The starting design is a 68-residue minibinder modelled against eukaryotic translation initiation factor eIF-1. Its first strand runs alongside a strand of the target, and its first helix lies across the adjoining sheet.

Target sequence: MSIENLKSFDPFADTGDDETATSNYIHIRIQQRNGRKTLTTVQGVPEEYDLKRILKVLKKDFACNGNIVKDPEMGEIIQLQGDQRAKVCEFMISQLGLQKKNIKIHGF

Starting design: GYKEYDTDDLDFMRDEVLYPKSQGEKFEGYIRFYAKDNEERYYDLSEFNGMSDEEIDAVFDRLRRLRQ

Predicted complex (target, then binder):
């Protein structure tokens, strides 16, 4: 029954370990573009949160640019200029009351 | 693919168009932004398909003037 994530579509793909609940994670990712530009994305924020209001606070507090993008596969994603991963994670825990165990920071 | 952007920063949004284009992605969806009188405006992302980088720059120049 234990199946690595790389095999998500084999016969056990939907068995996903409930304790891991990987689909419940908030994913904070970094994307490097053209060698100097960095983009931080935040995916999976629960729907009860107002992402437009969150984005406004993040842009002000981090002094960065940002957008919200709605993607049919990934849902609503917050995009921030620069590497804001640590700041976003701290904001989510301290200001939104989210649990660190439900936040996954990728990349560096 | 299909995306809907909500932005108040058209320079940042330009990079969000030019980078995926450089990777060969096709566009569908729209950009929603606020003009200078707080009027909500949108631009159809599919219009970017087939444009050169210079044409896309000209589009963003035009959109920025709507904000001034």
């Amino acid at each position: 029954m234990s199946i690595e994530n790389l095999k998500s579509f084999d016969p056990f793909a939907d068995t996903g370990d409930d304790e891991t609940a990987t689909s419940n994670y908030i994913h904070i990712r970094i994307q490097q573009r053209n060698g100097r530009k960095t983009l931080t994305t935040v995916q999976g924020v629960p729907e009860e949160y107002d992402l437009k209001r969150i984005l406004k606070v993040l842009k002000k507090d981090f002094a960065c640019n940002g957008n919200i993008v709605k993607d049919p596969e990934m849902g609503e994603i917050i995009q921030l200029q620069g590497d804001q991963r640590a700041k976003v994670c701290e904001f989510m825990i301290s200001q939104l009351g989210l649990q660190k165990k439900n936040i996954k920071i990728h990349g560096f | 693919g299909y995306k809907e952007y909500d932005t108040d920063d058209l320079d940042f949004m330009r990079d969000e168009v030019l980078y995926p284009k450089s990777q060969g992605e096709k566009f569908e969806g729209y950009i929603r932004f606020y003009a200078k009188d707080n009027e909500e405006r949108y631009y159809d992302l599919s219009e970017f398909n087939g444009m050169s980088d210079e044409e896309i720059d000209a589009v963003f120049d035009r959109l920025r003037r709507l904000r001034q």

Binder Glu4 and Asp6 form backbone hydrogen bonds with target Lys70 and Ile68, respectively, while binder Phe12 rests on the sheet. Binder Asp6, Asp8 and Glu16 form salt bridges with target Lys52, Lys59 and Arg33, in that order. All structures and outcomes described here are computational predictions, and none has been confirmed by experiment. Each step applies a mutation to the working design, the best sequence at that point, and is judged against it.

## Step 1: p.Lys3Gln

Binder Lys3, in the first strand, lies against target Val69 and forms a salt bridge with target Asp71. The p.Lys3Gln variant is predicted to associate less readily than the working design and is set aside. It has no reliable placement on the target, so its contacts are unknown. Glutamine may be a poor substitute for lysine's long, positively charged side chain.

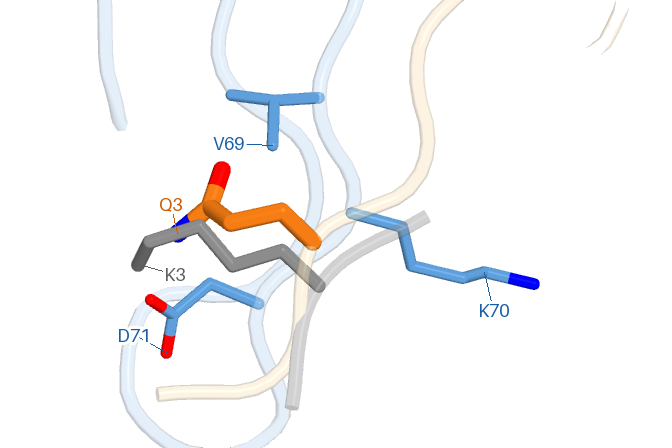
Binder p.Lys3Gln superimposed on the working design's pose, with the old side chain in gray, the new one in orange and target Val69, Lys70 and Asp71 in blue. Here and below, any dashes link polar atoms that lie close in one sampled model; the text counts only contacts that most of the models share.

## Step 2: p.Tyr19Ser

Binder Tyr19, in the first helix, leans on target Arg33. With p.Tyr19Ser, the modelled complex weakens, and tyrosine stays. The variant's position is uncertain, but serine plausibly lacks the broad face that an aromatic ring offers to arginine.

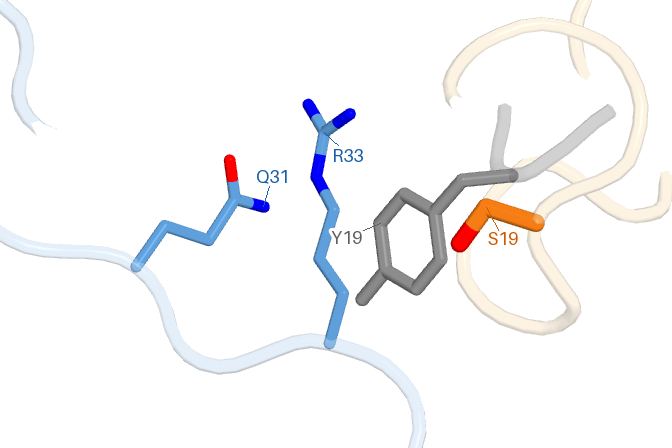
Binder p.Tyr19Ser overlaid on the working design's pose, beside target Gln31 and Arg33.

## Step 3: p.Glu4His

Binder Glu4 pairs with the backbone of target Lys70 and also packs against that residue. The p.Glu4His substitution reduces predicted affinity and is dropped. No dependable binding geometry emerges. A flexible acidic side chain probably suits the neighbouring lysine better than a largely neutral ring.

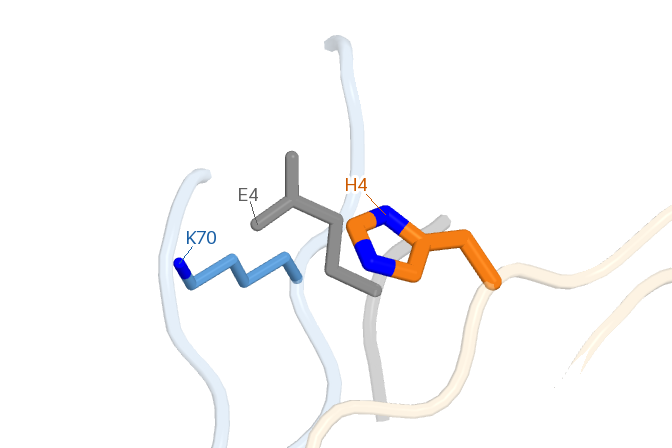
Binder p.Glu4His beside target Lys70.

## Step 4: p.Asp9Thr

Binder Asp9, in the loop between the first strand and helix, rests against target Asn65 and hydrogen-bonds to it. The p.Asp9Thr variant is expected to bind less readily and is not kept. Its arrangement on the target is unresolved, though threonine's branched side chain may hold its hydroxyl poorly for that bond.

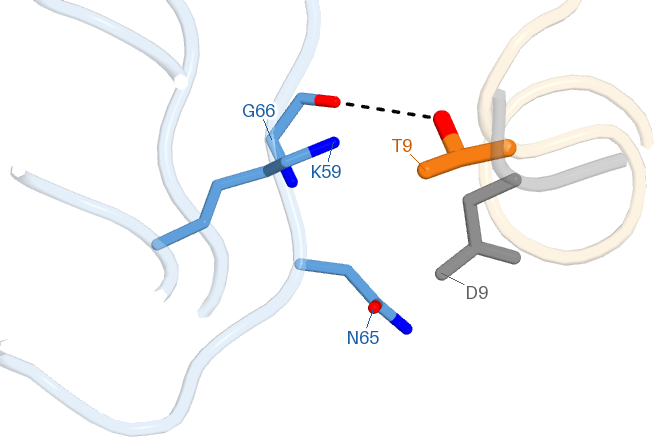
Binder p.Asp9Thr with target Lys59, Asn65 and Gly66.

## Step 5: p.Tyr5Trp

Binder Tyr5, in the first strand, packs against target Val69. Owing to p.Tyr5Trp, the computed complex weakens, so the working design is unchanged. The variant cannot be placed with confidence. The larger indole may be hard to accommodate beside the paired strands.

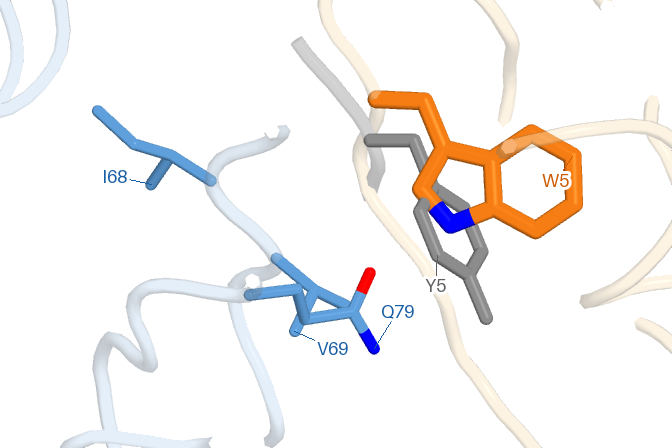
Binder p.Tyr5Trp superimposed on the working design's pose, with target Ile68, Val69 and Gln79.

## Step 6: p.Met13Val

Binder Met13, in the first helix, only grazes target Asn67. The p.Met13Val substitution lowers predicted affinity and is discarded. The resulting pose is unreliable, and so marginal an original contact explains little. Valine's low helix propensity could instead unsettle the binder itself.

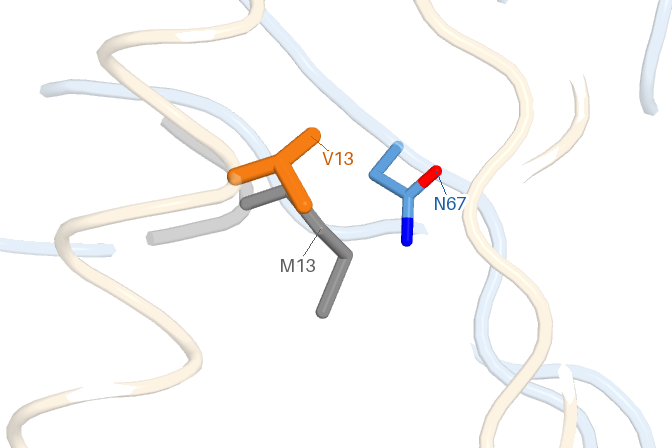
Binder p.Met13Val near target Asn67.

## Step 7: p.Asp9Gln

This mutation replaces binder Asp9, the hydrogen-bond partner of target Asn65, with a longer, neutral amide. The variant is predicted to associate less readily, and aspartate remains. No trustworthy contacts can be assigned, but the extra methylene may carry the polar group past its partner.

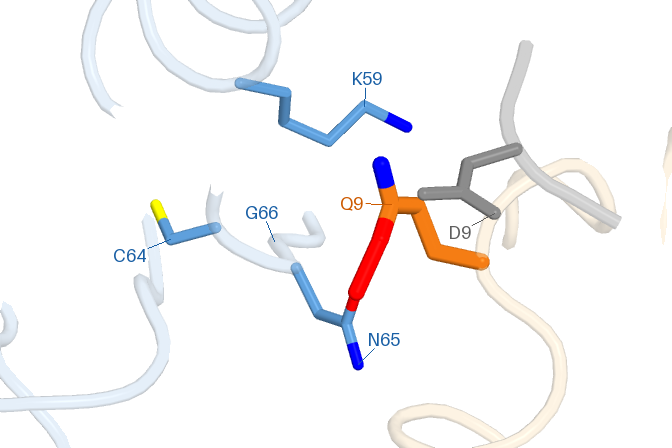
Binder p.Asp9Gln with target Lys59, Cys64, Asn65 and Gly66.

## Step 8: p.Phe12Ile

Binder Phe12 reaches from the first helix onto target Leu39, Asn65, Gly66, Asn67, Gln79 and Gln81. With p.Phe12Ile, the modelled complex weakens, and the mutation is rejected. The variant finds no well-defined position. Glycine leaves an exposed stretch of target backbone, which a flat ring probably covers better than a branched aliphatic group.

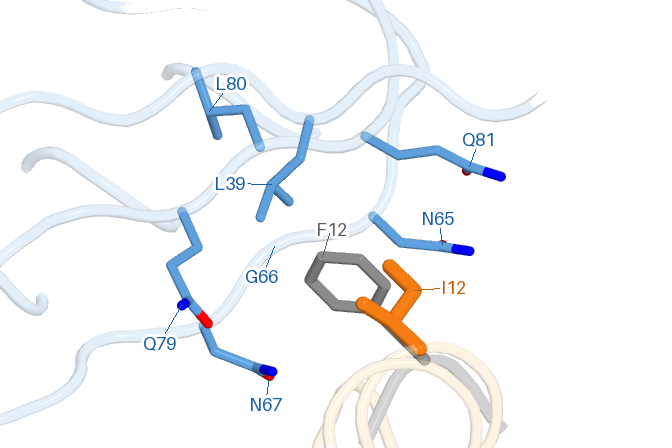
Binder p.Phe12Ile overlaid on the working design's pose, with target Leu39, Asn65, Gly66, Asn67, Gln79, Leu80 and Gln81.

## Step 9: p.Asp9Asn

Here binder Asp9, which touches and hydrogen-bonds to target Asn65, becomes an amide of the same length. The p.Asp9Asn substitution enhances predicted affinity and enters the working design. Asn9 keeps the hydrogen bond, though not the packing, and binder Tyr19 gains a contact with target Arg36. Given the threonine and glutamine results, the site appears to favor aspartate's shape, with some benefit from a neutral group that can both donate and accept hydrogen bonds.

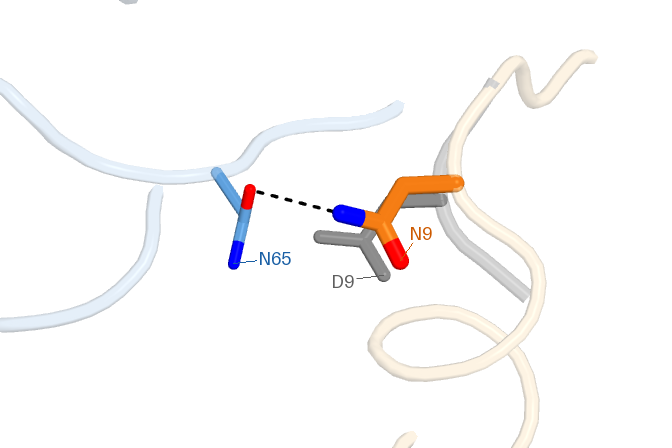
Binder p.Asp9Asn beside target Asn65.

## Step 10: p.Pro20Asn

Binder Pro20, in the first helix, has no consistent contact with the target. The p.Pro20Asn variant is predicted to associate far more readily and becomes the working design. Asn20 makes no steady contact either. Elsewhere, binder Lys3 loses its salt bridge to target Asp71, and binder Glu16 and Tyr19 stop packing against target Leu39 and Arg36, respectively. These losses do not explain the gain. Replacing proline restores a backbone NH and frees the chain from its ring, which may let the helix settle better.

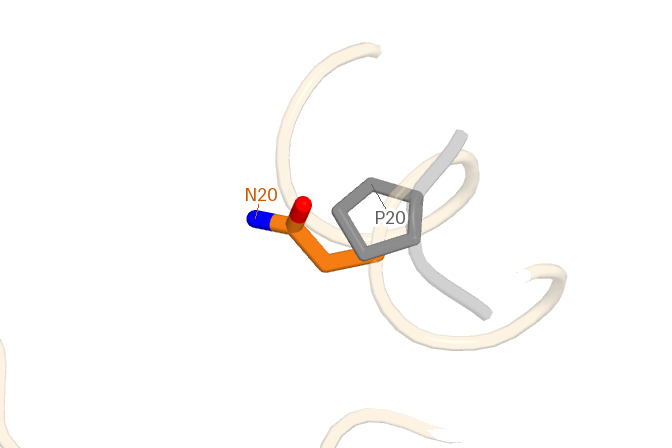
Binder p.Pro20Asn, with no target residue near enough to be drawn.

## Step 11: p.Arg67Gln

Binder Arg67 lies in the second helix and makes no lasting contact with the target. Owing to p.Arg67Gln, the computed complex strengthens, and the mutation is carried forward. Gln67 also stays off the interface, but binder Arg32 no longer sits close to the like-charged target Lys52. Removing a positive charge may ease the approach to this basic surface, although any such effect is indirect.

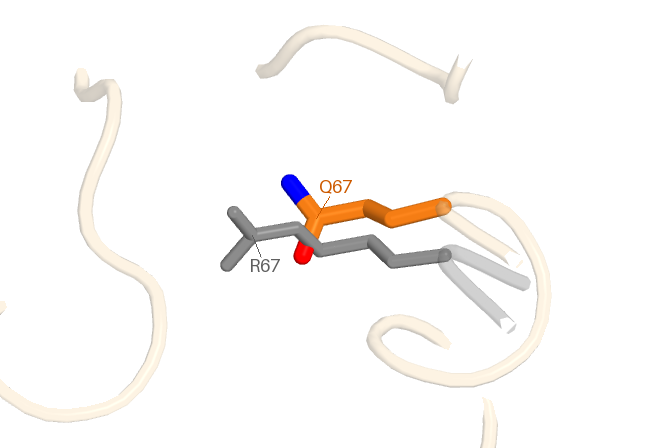
Binder p.Arg67Gln, with no target residue within drawing range.

## Step 12: p.Lys3Ser

Binder Lys3, now without its salt bridge, still rests on target Val69. The p.Lys3Ser substitution reduces predicted affinity and is not retained. Ser3 merely brushes target Val69 and Lys70, and binder Glu4 loses its packing against the latter. Together with the glutamine result, this suggests that lysine's long aliphatic stem is useful even without an ion pair.

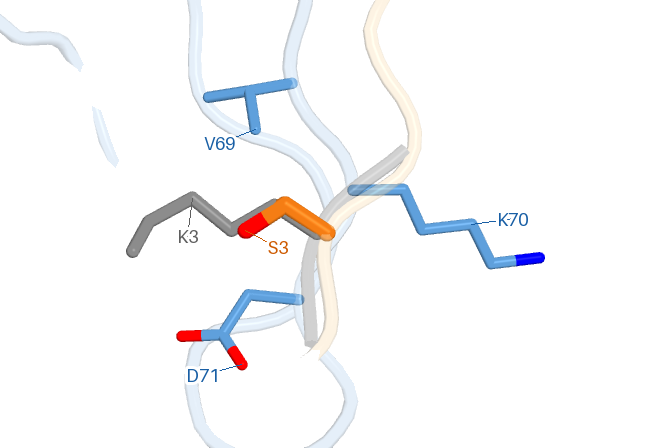
Binder p.Lys3Ser with target Val69, Lys70 and Asp71.

## Step 13: p.Phe12Tyr

This mutation adds a hydroxyl to binder Phe12, which now covers target Leu39, Asn65, Gly66, Asn67 and Gln81. The variant is expected to associate far less readily, so phenylalanine stays. Tyr12 keeps these contacts except that with Leu39, while binder Tyr19 again touches target Arg36. The hydroxyl may be too bulky or too polar for the ring to sit against the leucine.

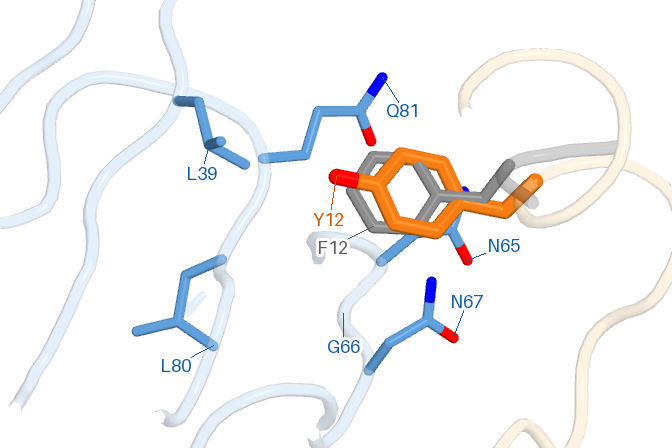
Binder p.Phe12Tyr with target Leu39, Asn65, Gly66, Asn67, Leu80 and Gln81.

## Step 14: p.Asp6Ser

Binder Asp6, in the first strand, combines a backbone hydrogen bond to target Ile68 with a salt bridge to target Lys52. With p.Asp6Ser, the modelled complex weakens greatly, and the mutation is dropped. Ser6 preserves the backbone bond but loses the salt bridge, implying that the carboxylate contributes much beyond strand pairing.

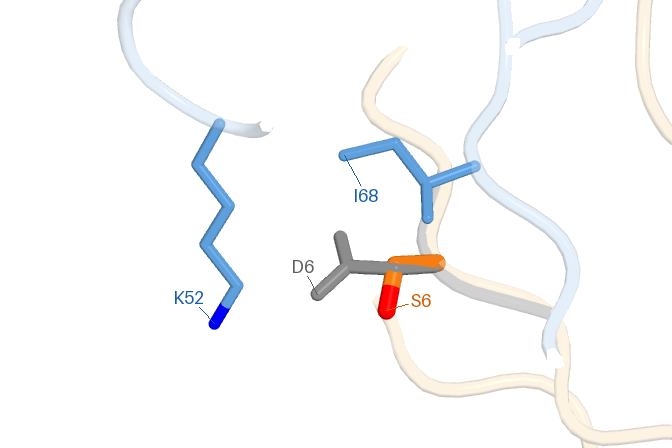
Binder p.Asp6Ser with target Lys52 and Ile68.

## Step 15: p.Glu4Asp

This mutation shortens binder Glu4, which lies along target Lys70 and bonds to its backbone. The substitution sharply reduces predicted affinity and is discarded. Asp4 retains the charge and backbone bond but loses the packing, and binder Arg32 again approaches target Lys52. Since histidine also fares worse, the position probably needs glutamate's reach and flexibility, with charge alone being insufficient.

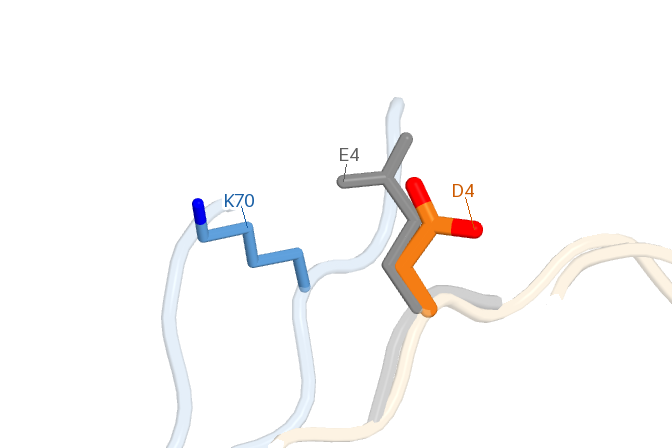
Binder p.Glu4Asp beside target Lys70.

## Step 16: p.Phe12Val

A small branched side chain replaces binder Phe12 over target Leu39, Asn65, Gly66, Asn67 and Gln81. The p.Phe12Val variant is predicted to bind far less readily and is set aside. Val12 reaches only target Asn65 and Asn67, and a new contact between binder Leu18 and target Arg36 does not compensate. As with isoleucine, the likely deficit is the loss of a broad, flat surface.

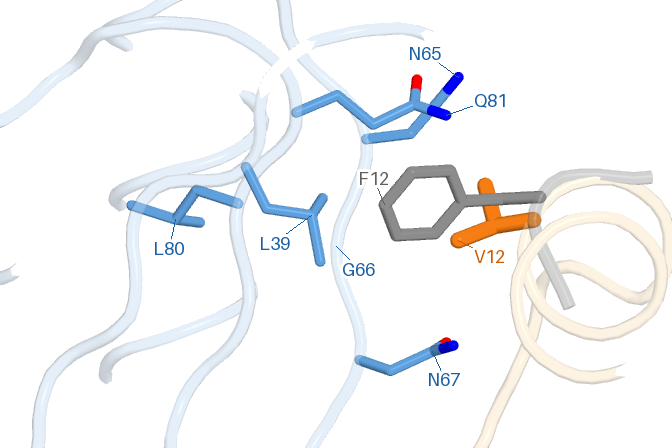
Binder p.Phe12Val with target Leu39, Asn65, Gly66, Asn67, Leu80 and Gln81.

## Step 17: p.Asn9Thr

Binder Asn9 hydrogen-bonds to target Asn65 from the loop. Owing to p.Asn9Thr, the computed complex weakens greatly, and asparagine is kept. Thr9 touches the same target residue without bonding to it, supporting the inference that this site rewards a precisely placed polar group.

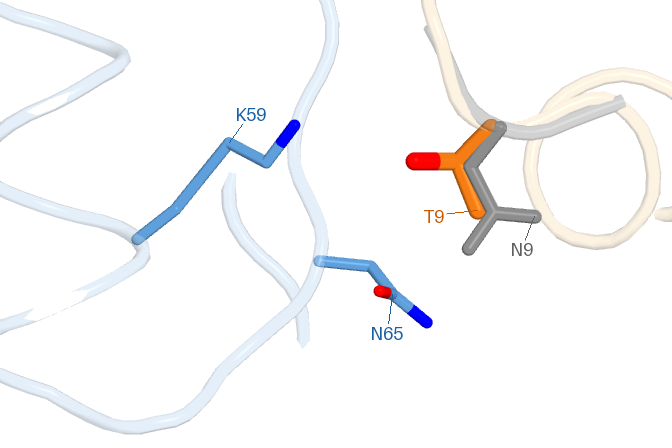
Binder p.Asn9Thr with target Lys59 and Asn65.

## Final design and target preferences

The best design overall carries p.Asp9Asn, p.Pro20Asn and p.Arg67Gln. It is predicted to bind far better than the starting design, and its interface is modelled with confidence.

Final design: GYKEYDTDNLDFMRDEVLYNKSQGEKFEGYIRFYAKDNEERYYDLSEFNGMSDEEIDAVFDRLRRLQQ

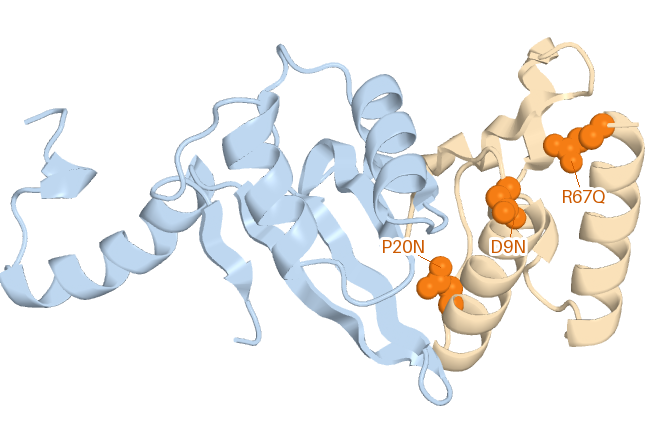
The whole final complex, with eIF-1 in pale blue, the binder in pale orange and the side chains that differ from the start as orange spheres.

The predictions favor a binder strand paired with target Ile68 to Lys70. Along it, they prefer binder Lys3 and Tyr5 against target Val69, the long acid Glu4 beside target Lys70, and Asp6 facing target Lys52. Beyond the strand, they favor the short amide of binder Asn9 at target Asn65, the unsubstituted ring of Phe12 over the patch around target Gly66 and Leu39, and the ring of Tyr19 against target Arg33.

Further polar contacts complete the modelled interface, though no step tests them. Binder Asp8, Asp15 and Glu16 pair with target Lys59, Lys37 and Arg33, respectively, and binder Thr7, Glu16 and Tyr34 hydrogen-bond to target Asn67, Gln79 and Lys52.

Where the binder makes little or no contact, the predictions prefer methionine to valine at position 13, asparagine to proline at 20 and glutamine to arginine at 67, consistent with an unstrained helix and less positive charge near a basic site. They weigh most heavily against shortening binder Glu4, removing the carboxylate of Asp6, exchanging Asn9 for threonine, and hydroxylating or shrinking Phe12.